Design review: a minibinder against a Clostridium DUF2442 domain-containing protein

Target sequence: MRKLKIVSVECAVVEENYMLLIYFTDGEVKRFDMKPYLKYGLFKELKSKEKFDKVYVDAMDEIVWQNGSGIGADTLYIKGEKDDTIKSIIRTNG

Starting binder, 94 residues: MNSKYILIALILELIRLVGEAIRAAPPNSERYRRLKETKREIVSFLSDIKKGKLTAEEIEERLEEFGEELRELGLGDEIKEIEEAMREAVAALQ

Co-folded model of the target and the binder:
Amino acid sequence: MRKLKIVSVECAVVEENYMLLIYFTDGEVKRFDMKPYLKYGLFKELKSKEKFDKVYVDAMDEIVWQNGSGIGADTLYIKGEKDDTIKSIIRTNG
Amino acid sequence: MNSKYILIALILELIRLVGEAIRAAPPNSERYRRLKETKREIVSFLSDIKKGKLTAEEIEERLEEFGEELRELGLGDEIKEIEEAMREAVAALQ
């Protein structure tokens, strides 16, 4: 059922060690490790903490950086690791 | 439960509420633009908290500033309970 739904990113919050906390509009929270990506193409520039920290969500519901690199919401949702601690606090409002 | 995790969850809920207001605002309106800018600022603020860059006093000051801006944008009723909870969570950090 949920895989038939378009997944949208509400925000991406930068954490230490090239980790991102991804908050989805359906209430899911996942953590995404960028380290495996930092060796490829435009992602190499994101080893600079100054550049990595300037991630945002674009009009296409992707996370993007100023250099044009980006990761789609479905990749973040599928490959991200669930964050049960923060999500359990949020879900009390559901 | 750690007060910092509670604060993080509350700020994520605030971001979601602002996101809902953005999606409901007339496209290309001043309200739409101001809400989007405020949301980006709150996301950056949350990243600063998770990186340990802010004292409890700085966190409290910024939350008050965000609340004032969001009330000017018509979200006073929507954010009231979240603001009260965030104030308590920040006090518990001290």
């Amino acid at each position: 059922m949920r895989k038939l739904k378009i997944v949208s990113v509400e925000c991406a919050v930068v954490e230490e060690n090239y980790m991102l906390l991804i908050y989805f509009t359906d209430g899911e929270v996942k953590r995404f490790d960028m380290k495996p990506y930092l060796k490829y193409g435009l992602f190499k520039e994101l080893k600079s903490k100054e550049k990595f920290d300037k991630v945002y969500v674009d009009a296409m519901d992707e996370i993007v950086w100023q250099n044009g690199s980006g990761i789609g919401a479905d990749t973040l949702y599928i490959k991200g690791e669930k964050d049960d601690t923060i999500k359990s606090i949020i879900r009390t409002n559901g | 439960m750690n007060s910092k995790y509670i604060l993080i969850a509350l700020i994520l809920e605030l971001i979601r509420l602002v996101g809902e207001a953005i999606r409901a605002a007339p496209p290309n309106s001043e309200r739409y633009r101001r809400l989007k800018e405020t949301k980006r600022e709150i996301v950056s603020f949350l990243s600063d908290i998770k990186k340990g860059k802010l004292t409890a006093e700085e966190i409290e000051e910024r939350l008050e500033e965000f609340g004032e801006e969001l009330r000017e944008l018509g979200l006073g009723d929507e954010i009231k309970e979240i603001e009260e909870a965030m104030r308590e969570a920040v006090a518990a950090l001290q």

The site on the target spans a strand running from Glu10 to Glu15, a neighbouring strand bearing Leu21 and Tyr23, and a helix bearing Ile86, Ile89 and Ile90, with Asp53 to one side. The binder lays its first helix across the tyrosine and isoleucines and its second along the Glu10 strand. Each candidate carries mutations to the parent, the best binder so far. All structures and binding effects here are computed, and however reasonable they look, none has been measured.

1. Ala9Ser/Val43Ile is predicted to impair binding. In the first helix, Ala9 rests against target Ile89, whereas serine hydrogen-bonds to the backbone of target Ile86. In the second, Ile43 meets target Cys11 just as valine does. A hydroxyl may be a poor exchange for a nonpolar contact among isoleucines, though either mutation could be responsible.

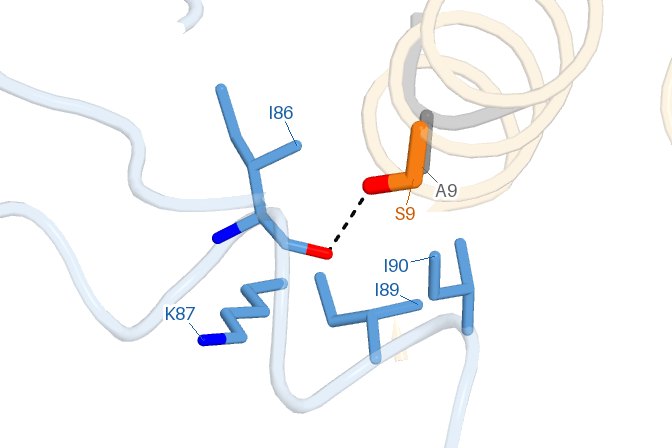
Ala9Ser near target Ile86, Ile89 and Ile90, with the old side chain gray, the new one orange and target residues blue. In every panel, a dashed line is a polar contact in that particular model; the text counts only contacts that most of the models share.

2. Ser47Arg/Glu78Asp ranks worse. Ser47, in the second helix, hydrogen-bonds to the backbone of target Val14; the longer arginine bonds to the backbone of target Asp53 instead, and binder Lys51 loses contact with Val14. Position 78 stays off the interface, so the weaker hold on the strand is the likelier cause.

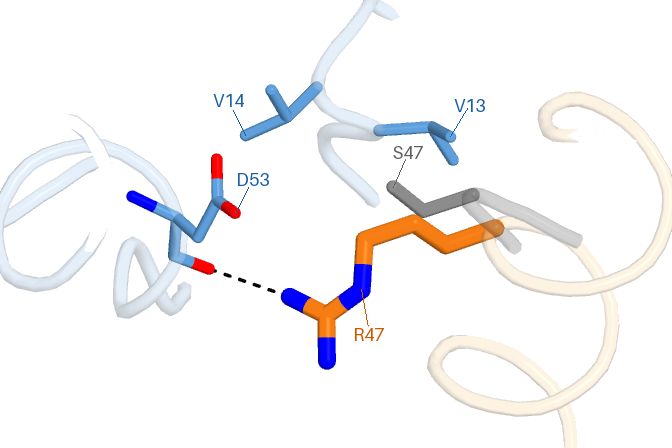
Ser47Arg with target Val13, Val14 and Asp53.

3. Leu12Met/Asn28Gly ranks far worse. Methionine in the first helix keeps leucine's contacts with target Leu21 and Tyr23 but trades Ile90 for Ile86. Binder Ser47 and Lys51 both release target Val14. Position 28 lies in a loop away from the target, where glycine could add flexibility, but the contacts do not settle which mutation is costly.

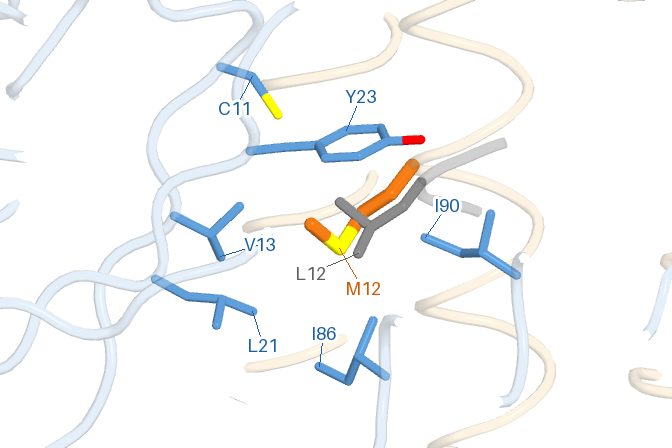
Leu12Met among target Leu21, Tyr23, Ile86 and Ile90.

4. Leu12Phe/Lys51Gln is predicted to impair binding severely. The phenyl ring retains leucine's partners and also reaches target Cys11, Val13 and Ile86. At the end of the second helix, glutamine gives up lysine's salt bridge to target Asp53 and only grazes Val14. Wider hydrophobic contact does not ensure a better fit.

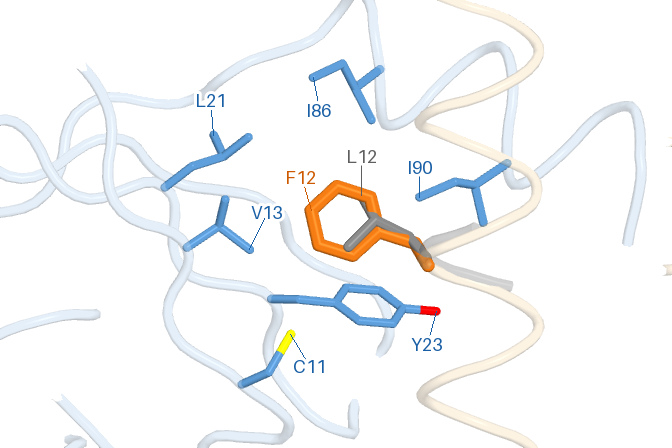
Leu12Phe among target Cys11, Val13, Leu21, Tyr23, Ile86 and Ile90.

5. Gly19Lys/Ser47Thr ranks far worse, and the binder can no longer be placed reliably. In the parent, Gly19 of the first helix lies just within reach of target Glu10. Lysine may lack room there despite its complementary charge, or branched threonine may disturb the hydrogen bond from position 47 to target Val14.

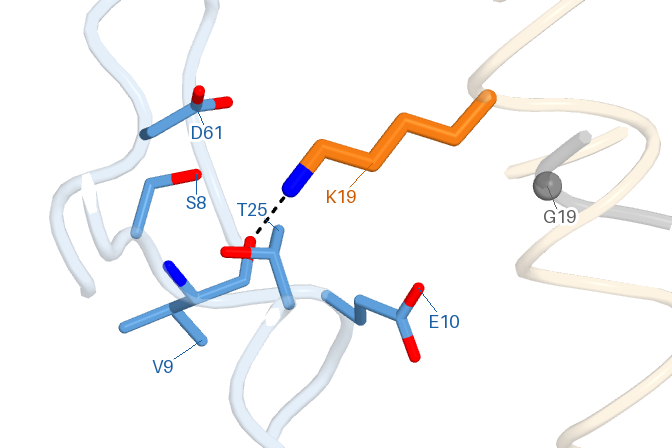
Gly19Lys near target Val9, Glu10 and Thr25.

6. Tyr5Thr/Lys51Gln is predicted to improve binding and becomes the parent. Tyr5, early in the first helix, leans on target Thr85, while the smaller threonine only skims that helix. Gln51 forgoes the salt bridge to target Asp53, lies against Val14, Glu15 and Glu16, and hydrogen-bonds to target Lys49. Since candidate 4 also carries Gln51, its effect may depend on context, or the gain may come from removing the bulky tyrosine.

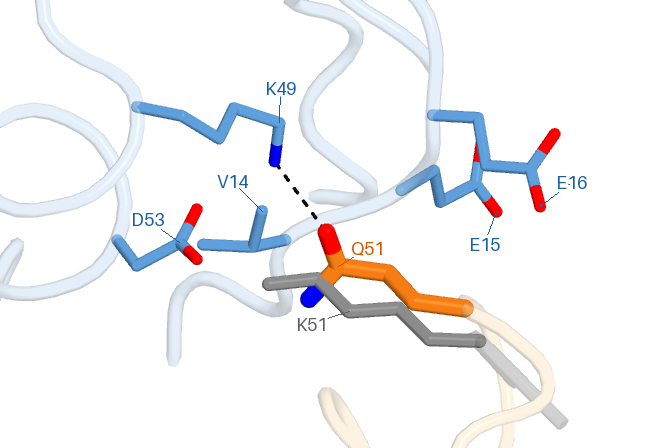
Lys51Gln with target Val14, Glu15, Glu16, Lys49 and Asp53.

7. Ser47Arg/Glu81Tyr ranks worse. Arginine again sacrifices the hydrogen bond to target Val14, making only glancing contact with Val13, Asp53 and Val55. Tyr81 brings the fourth helix against target Asn93 and Gly94, which glutamate does not engage, but binder Leu12 loses target Ile90. The added peripheral contacts apparently do not repay these central losses.

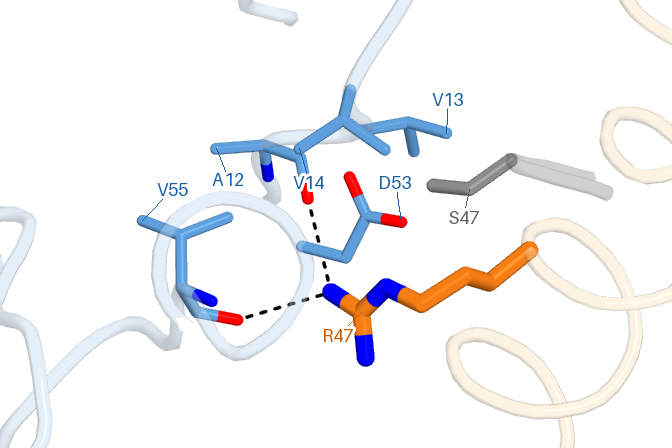
Ser47Arg near target Val13, Val14, Asp53 and Val55.

8. Leu46Ile/Glu81Pro is predicted to impair binding. Both leucine and isoleucine at second-helix position 46 touch target Val13, and neither residue at 81 engages the target. The contacts offer no explanation, although proline could well destabilize the fourth helix.

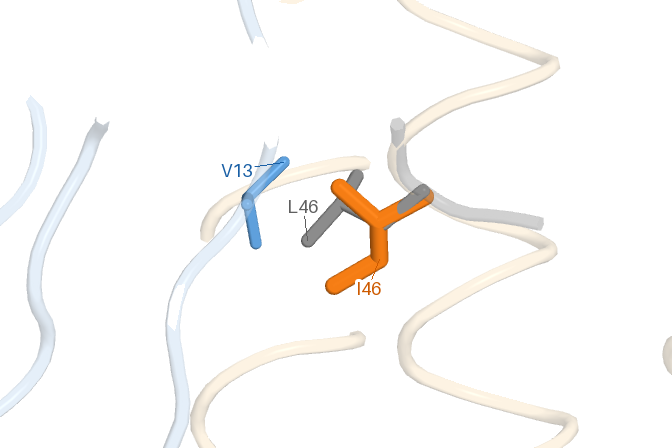
Leu46Ile beside target Val13.

9. Leu12Phe/Arg16Ala ranks worse. Phenylalanine gains target Cys11, Val13 and Ile86 but loses Ile90. One helical turn along, alanine still touches target Tyr23 but cannot reproduce arginine's hydrogen bond to the backbone of target Thr25. Either loss could outweigh the ring's extra coverage.

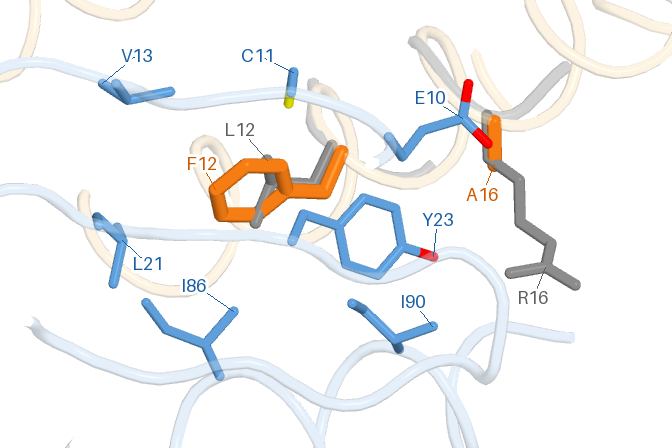
Leu12Phe/Arg16Ala with target Cys11, Val13, Leu21, Tyr23, Ile86 and Ile90.

10. Thr5Met/Ser47Trp is predicted to impair binding sharply. Methionine reaches target Thr85 and Ile89 more fully than threonine, and tryptophan covers target Val13, Val14 and Asp53 without serine's hydrogen bond. Binder Leu12 also slips off target Ile90, suggesting that the added bulk shifts how the binder sits.

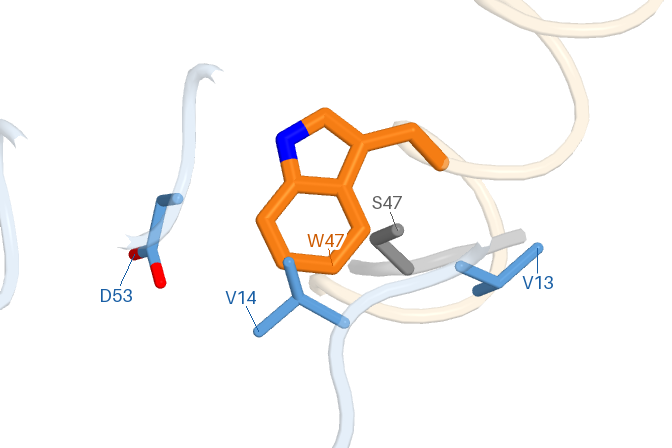
Ser47Trp against target Val13, Val14 and Asp53.

11. Met1Ser/Lys50Val ranks better and is carried forward. Serine at the N-terminus drops methionine's contact with target Ile89. In the second helix, Lys50 forms a salt bridge with target Glu15 but also sits near the like-charged target Arg31. Valine stays against Glu15 with neither electrostatic interaction. Relief of repulsion plausibly helps, though the two mutations are not separated.

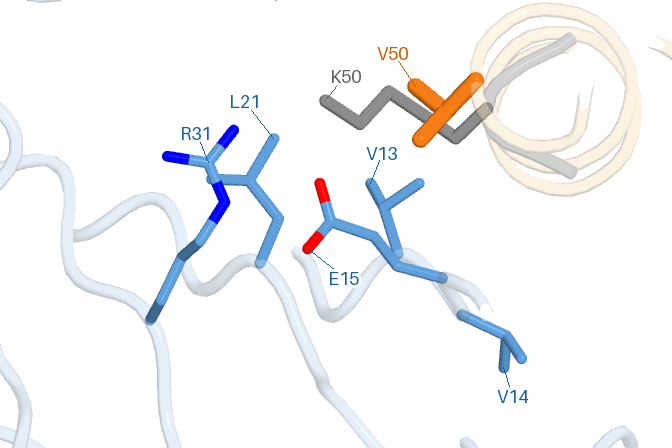
Lys50Val near target Val13, Glu15 and Arg31.

12. Leu12Met/Arg16Met leaves predicted binding about the same, and the parent stays. Leu12 now touches only target Tyr23, whereas methionine extends to Leu21, Val29 and Ile90 as well. Met16 keeps arginine's contact with Tyr23 and adds target Thr25. Binder Ser47 loses its hydrogen bond to target Val14 and meets Val13, so gains and losses may cancel.

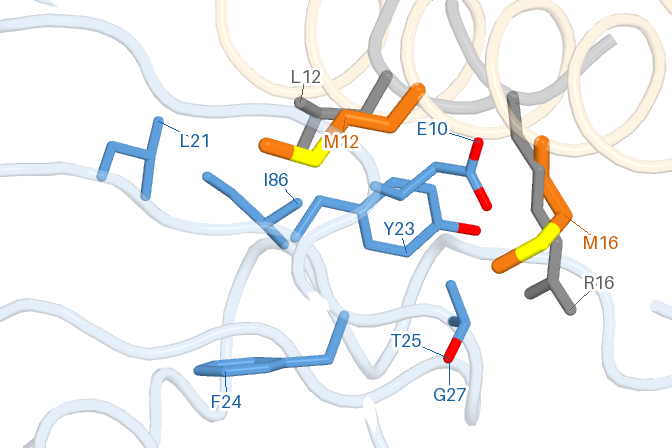
Leu12Met/Arg16Met with target Leu21, Tyr23, Thr25 and Ile86.

13. Leu12Phe/Ser47Ala ranks level with the parent and is not kept. Phenylalanine spreads from target Tyr23 to Cys11, Leu21, Val29, Ile86 and Ile90. Alanine, lacking a hydroxyl, exchanges the hydrogen bond to target Val14 for nonpolar contact with Val13. Both residues are tolerable in this pairing, without a net advantage.

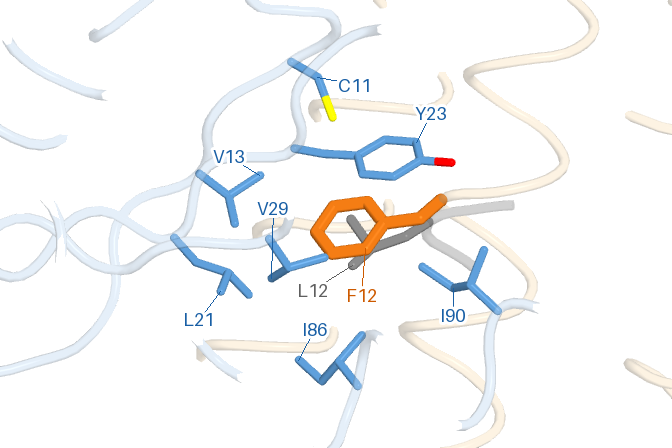
Leu12Phe among target Cys11, Leu21, Tyr23, Val29, Ile86 and Ile90.

14. Glu13Leu/Ser47Arg makes little difference to predicted binding, so the parent stands. In the first helix, Glu13 touches target Ile90; leucine keeps that contact and adds Asn93 and Gly94. Arg47 once more loses the hydrogen bond to target Val14. Because the earlier Arg47 candidates rank worse, the tie hints that leucine is offsetting a penalty.

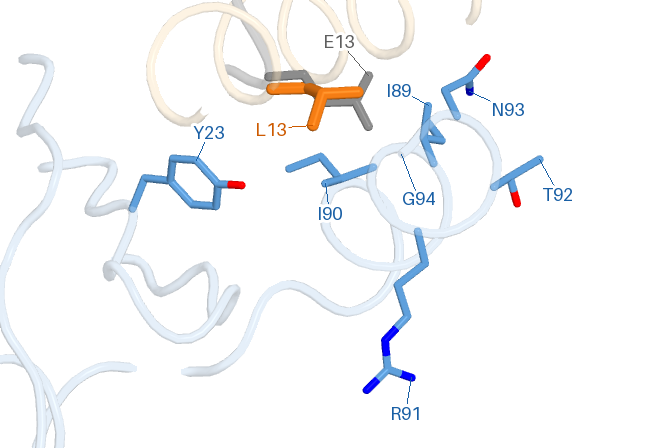
Glu13Leu with target Ile90, Asn93 and Gly94.

15. Leu12Met/Glu13Leu is predicted to improve binding and becomes the parent. Met12 reaches beyond target Tyr23 to Leu21 and Ile90, while Leu13 covers Ile90, Asn93 and Gly94. Binder Ala9 gains target Ile86, binder Arg16 gains target Glu10, and binder Ser47 exchanges its hydrogen bond for contact with target Val13. A continuous nonpolar surface around Ile90 may explain the gain. Given candidates 3 and 12, methionine cannot be credited alone.

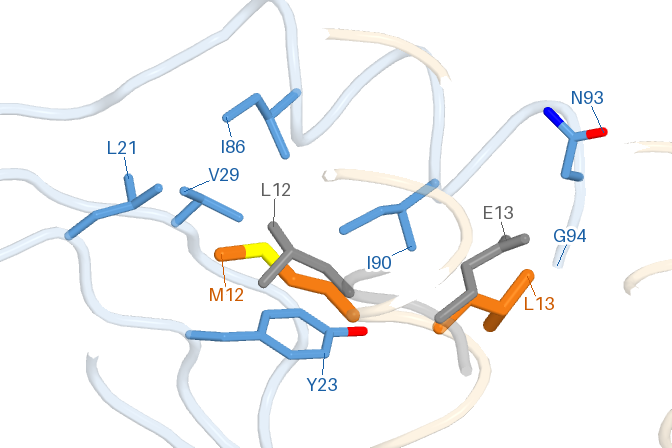
Leu12Met/Glu13Leu with target Leu21, Tyr23, Ile90, Asn93 and Gly94.

16. Thr5Asp/Met12Asp ranks far worse, with no dependable placement on the target. Thr5 is marginal in the parent's interface, but Met12 sits among target Leu21, Tyr23 and Ile90. Burying a short, charged aspartate there would carry a high desolvation cost, making it the likelier cause.

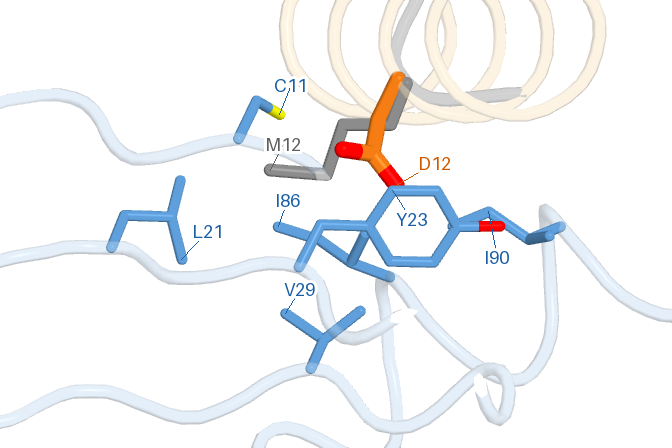
Met12Asp, with the variant laid onto the parent's pose, among target Leu21, Tyr23, Ile86 and Ile90.

17. Arg23Met/Gln51Asp is predicted to impair binding. Arg23, late in the first helix, forms a salt bridge with target Glu10, whereas methionine finds no lasting partner. Binder Arg16 also loses Glu10, and binder Leu13 loses target Ile90. Position 51 makes only slight contact either way, though aspartate brings negative charge near target Asp53. Both mutations plausibly worsen the match to an acidic surface.

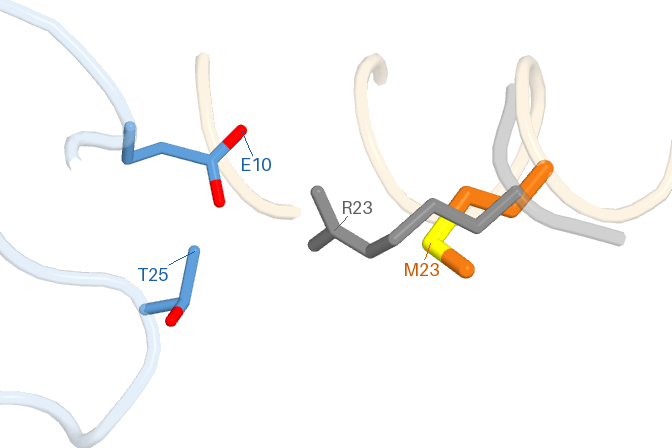
Arg23Met near target Glu10 and Thr25.

18. Met12Glu/Leu13Phe ranks far worse. Glutamate retains target Tyr23 but loses Leu21 and Ile90, and phenylalanine keeps none of leucine's contacts. Binder Ile6 and Ala9 also come away from the target helix, although binder Ser47 regains its hydrogen bond to target Val14. As in candidate 16, an acid at position 12 appears ill suited to its hydrophobic surroundings.

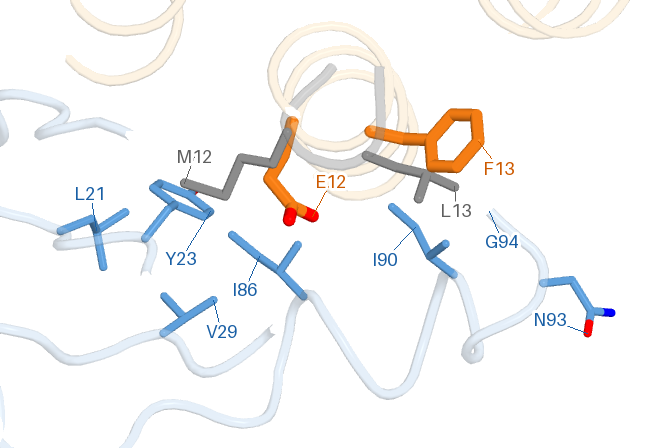
Met12Glu/Leu13Phe near target Leu21, Tyr23, Ile90, Asn93 and Gly94.

The best design is candidate 15, carrying Met1Ser/Tyr5Thr/Leu12Met/Glu13Leu/Lys50Val/Lys51Gln. It ranks far better than the starting binder, and its interface is predicted with confidence.

Final sequence: SNSKTILIALIMLLIRLVGEAIRAAPPNSERYRRLKETKREIVSFLSDIVQGKLTAEEIEERLEEFGEELRELGLGDEIKEIEEAMREAVAALQ

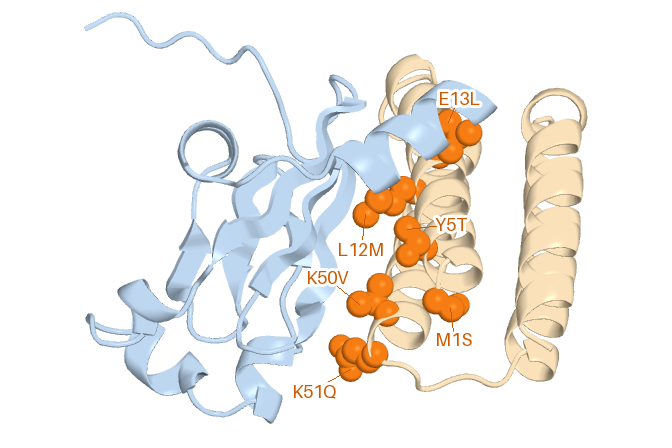
The final complex, with the target pale blue, the binder pale orange and side chains that differ from the start as orange spheres.

The predictions favor a nonpolar face on the binder's first helix. Ile6 and Ala9 meet the isoleucines of the target helix, while Met12 and Leu13 together cover target Leu21, Tyr23 and Ile90 and extend to Asn93 and Gly94. Along the target strand, they favor modest side chains: binder Ile15 and Val43 at target Cys11, and binder Leu46, Ser47 and Val50 at target Val13. Position 50 appears to suit an uncharged residue, given nearby target Arg31. Positive charge is favored around target Glu10, which forms salt bridges with binder Arg23 and Lys39, while binder Arg16 lies against it and hydrogen-bonds to target Tyr23.

The predictions argue against acids at binder position 12, large residues at 47, a long side chain in place of Gly19, and proline in the fourth helix. Phenylalanine at 12 adds contacts but never appears in an improved candidate. Because every candidate pairs two mutations, these preferences are inferences, best supported where they recur, as at positions 12 and 47.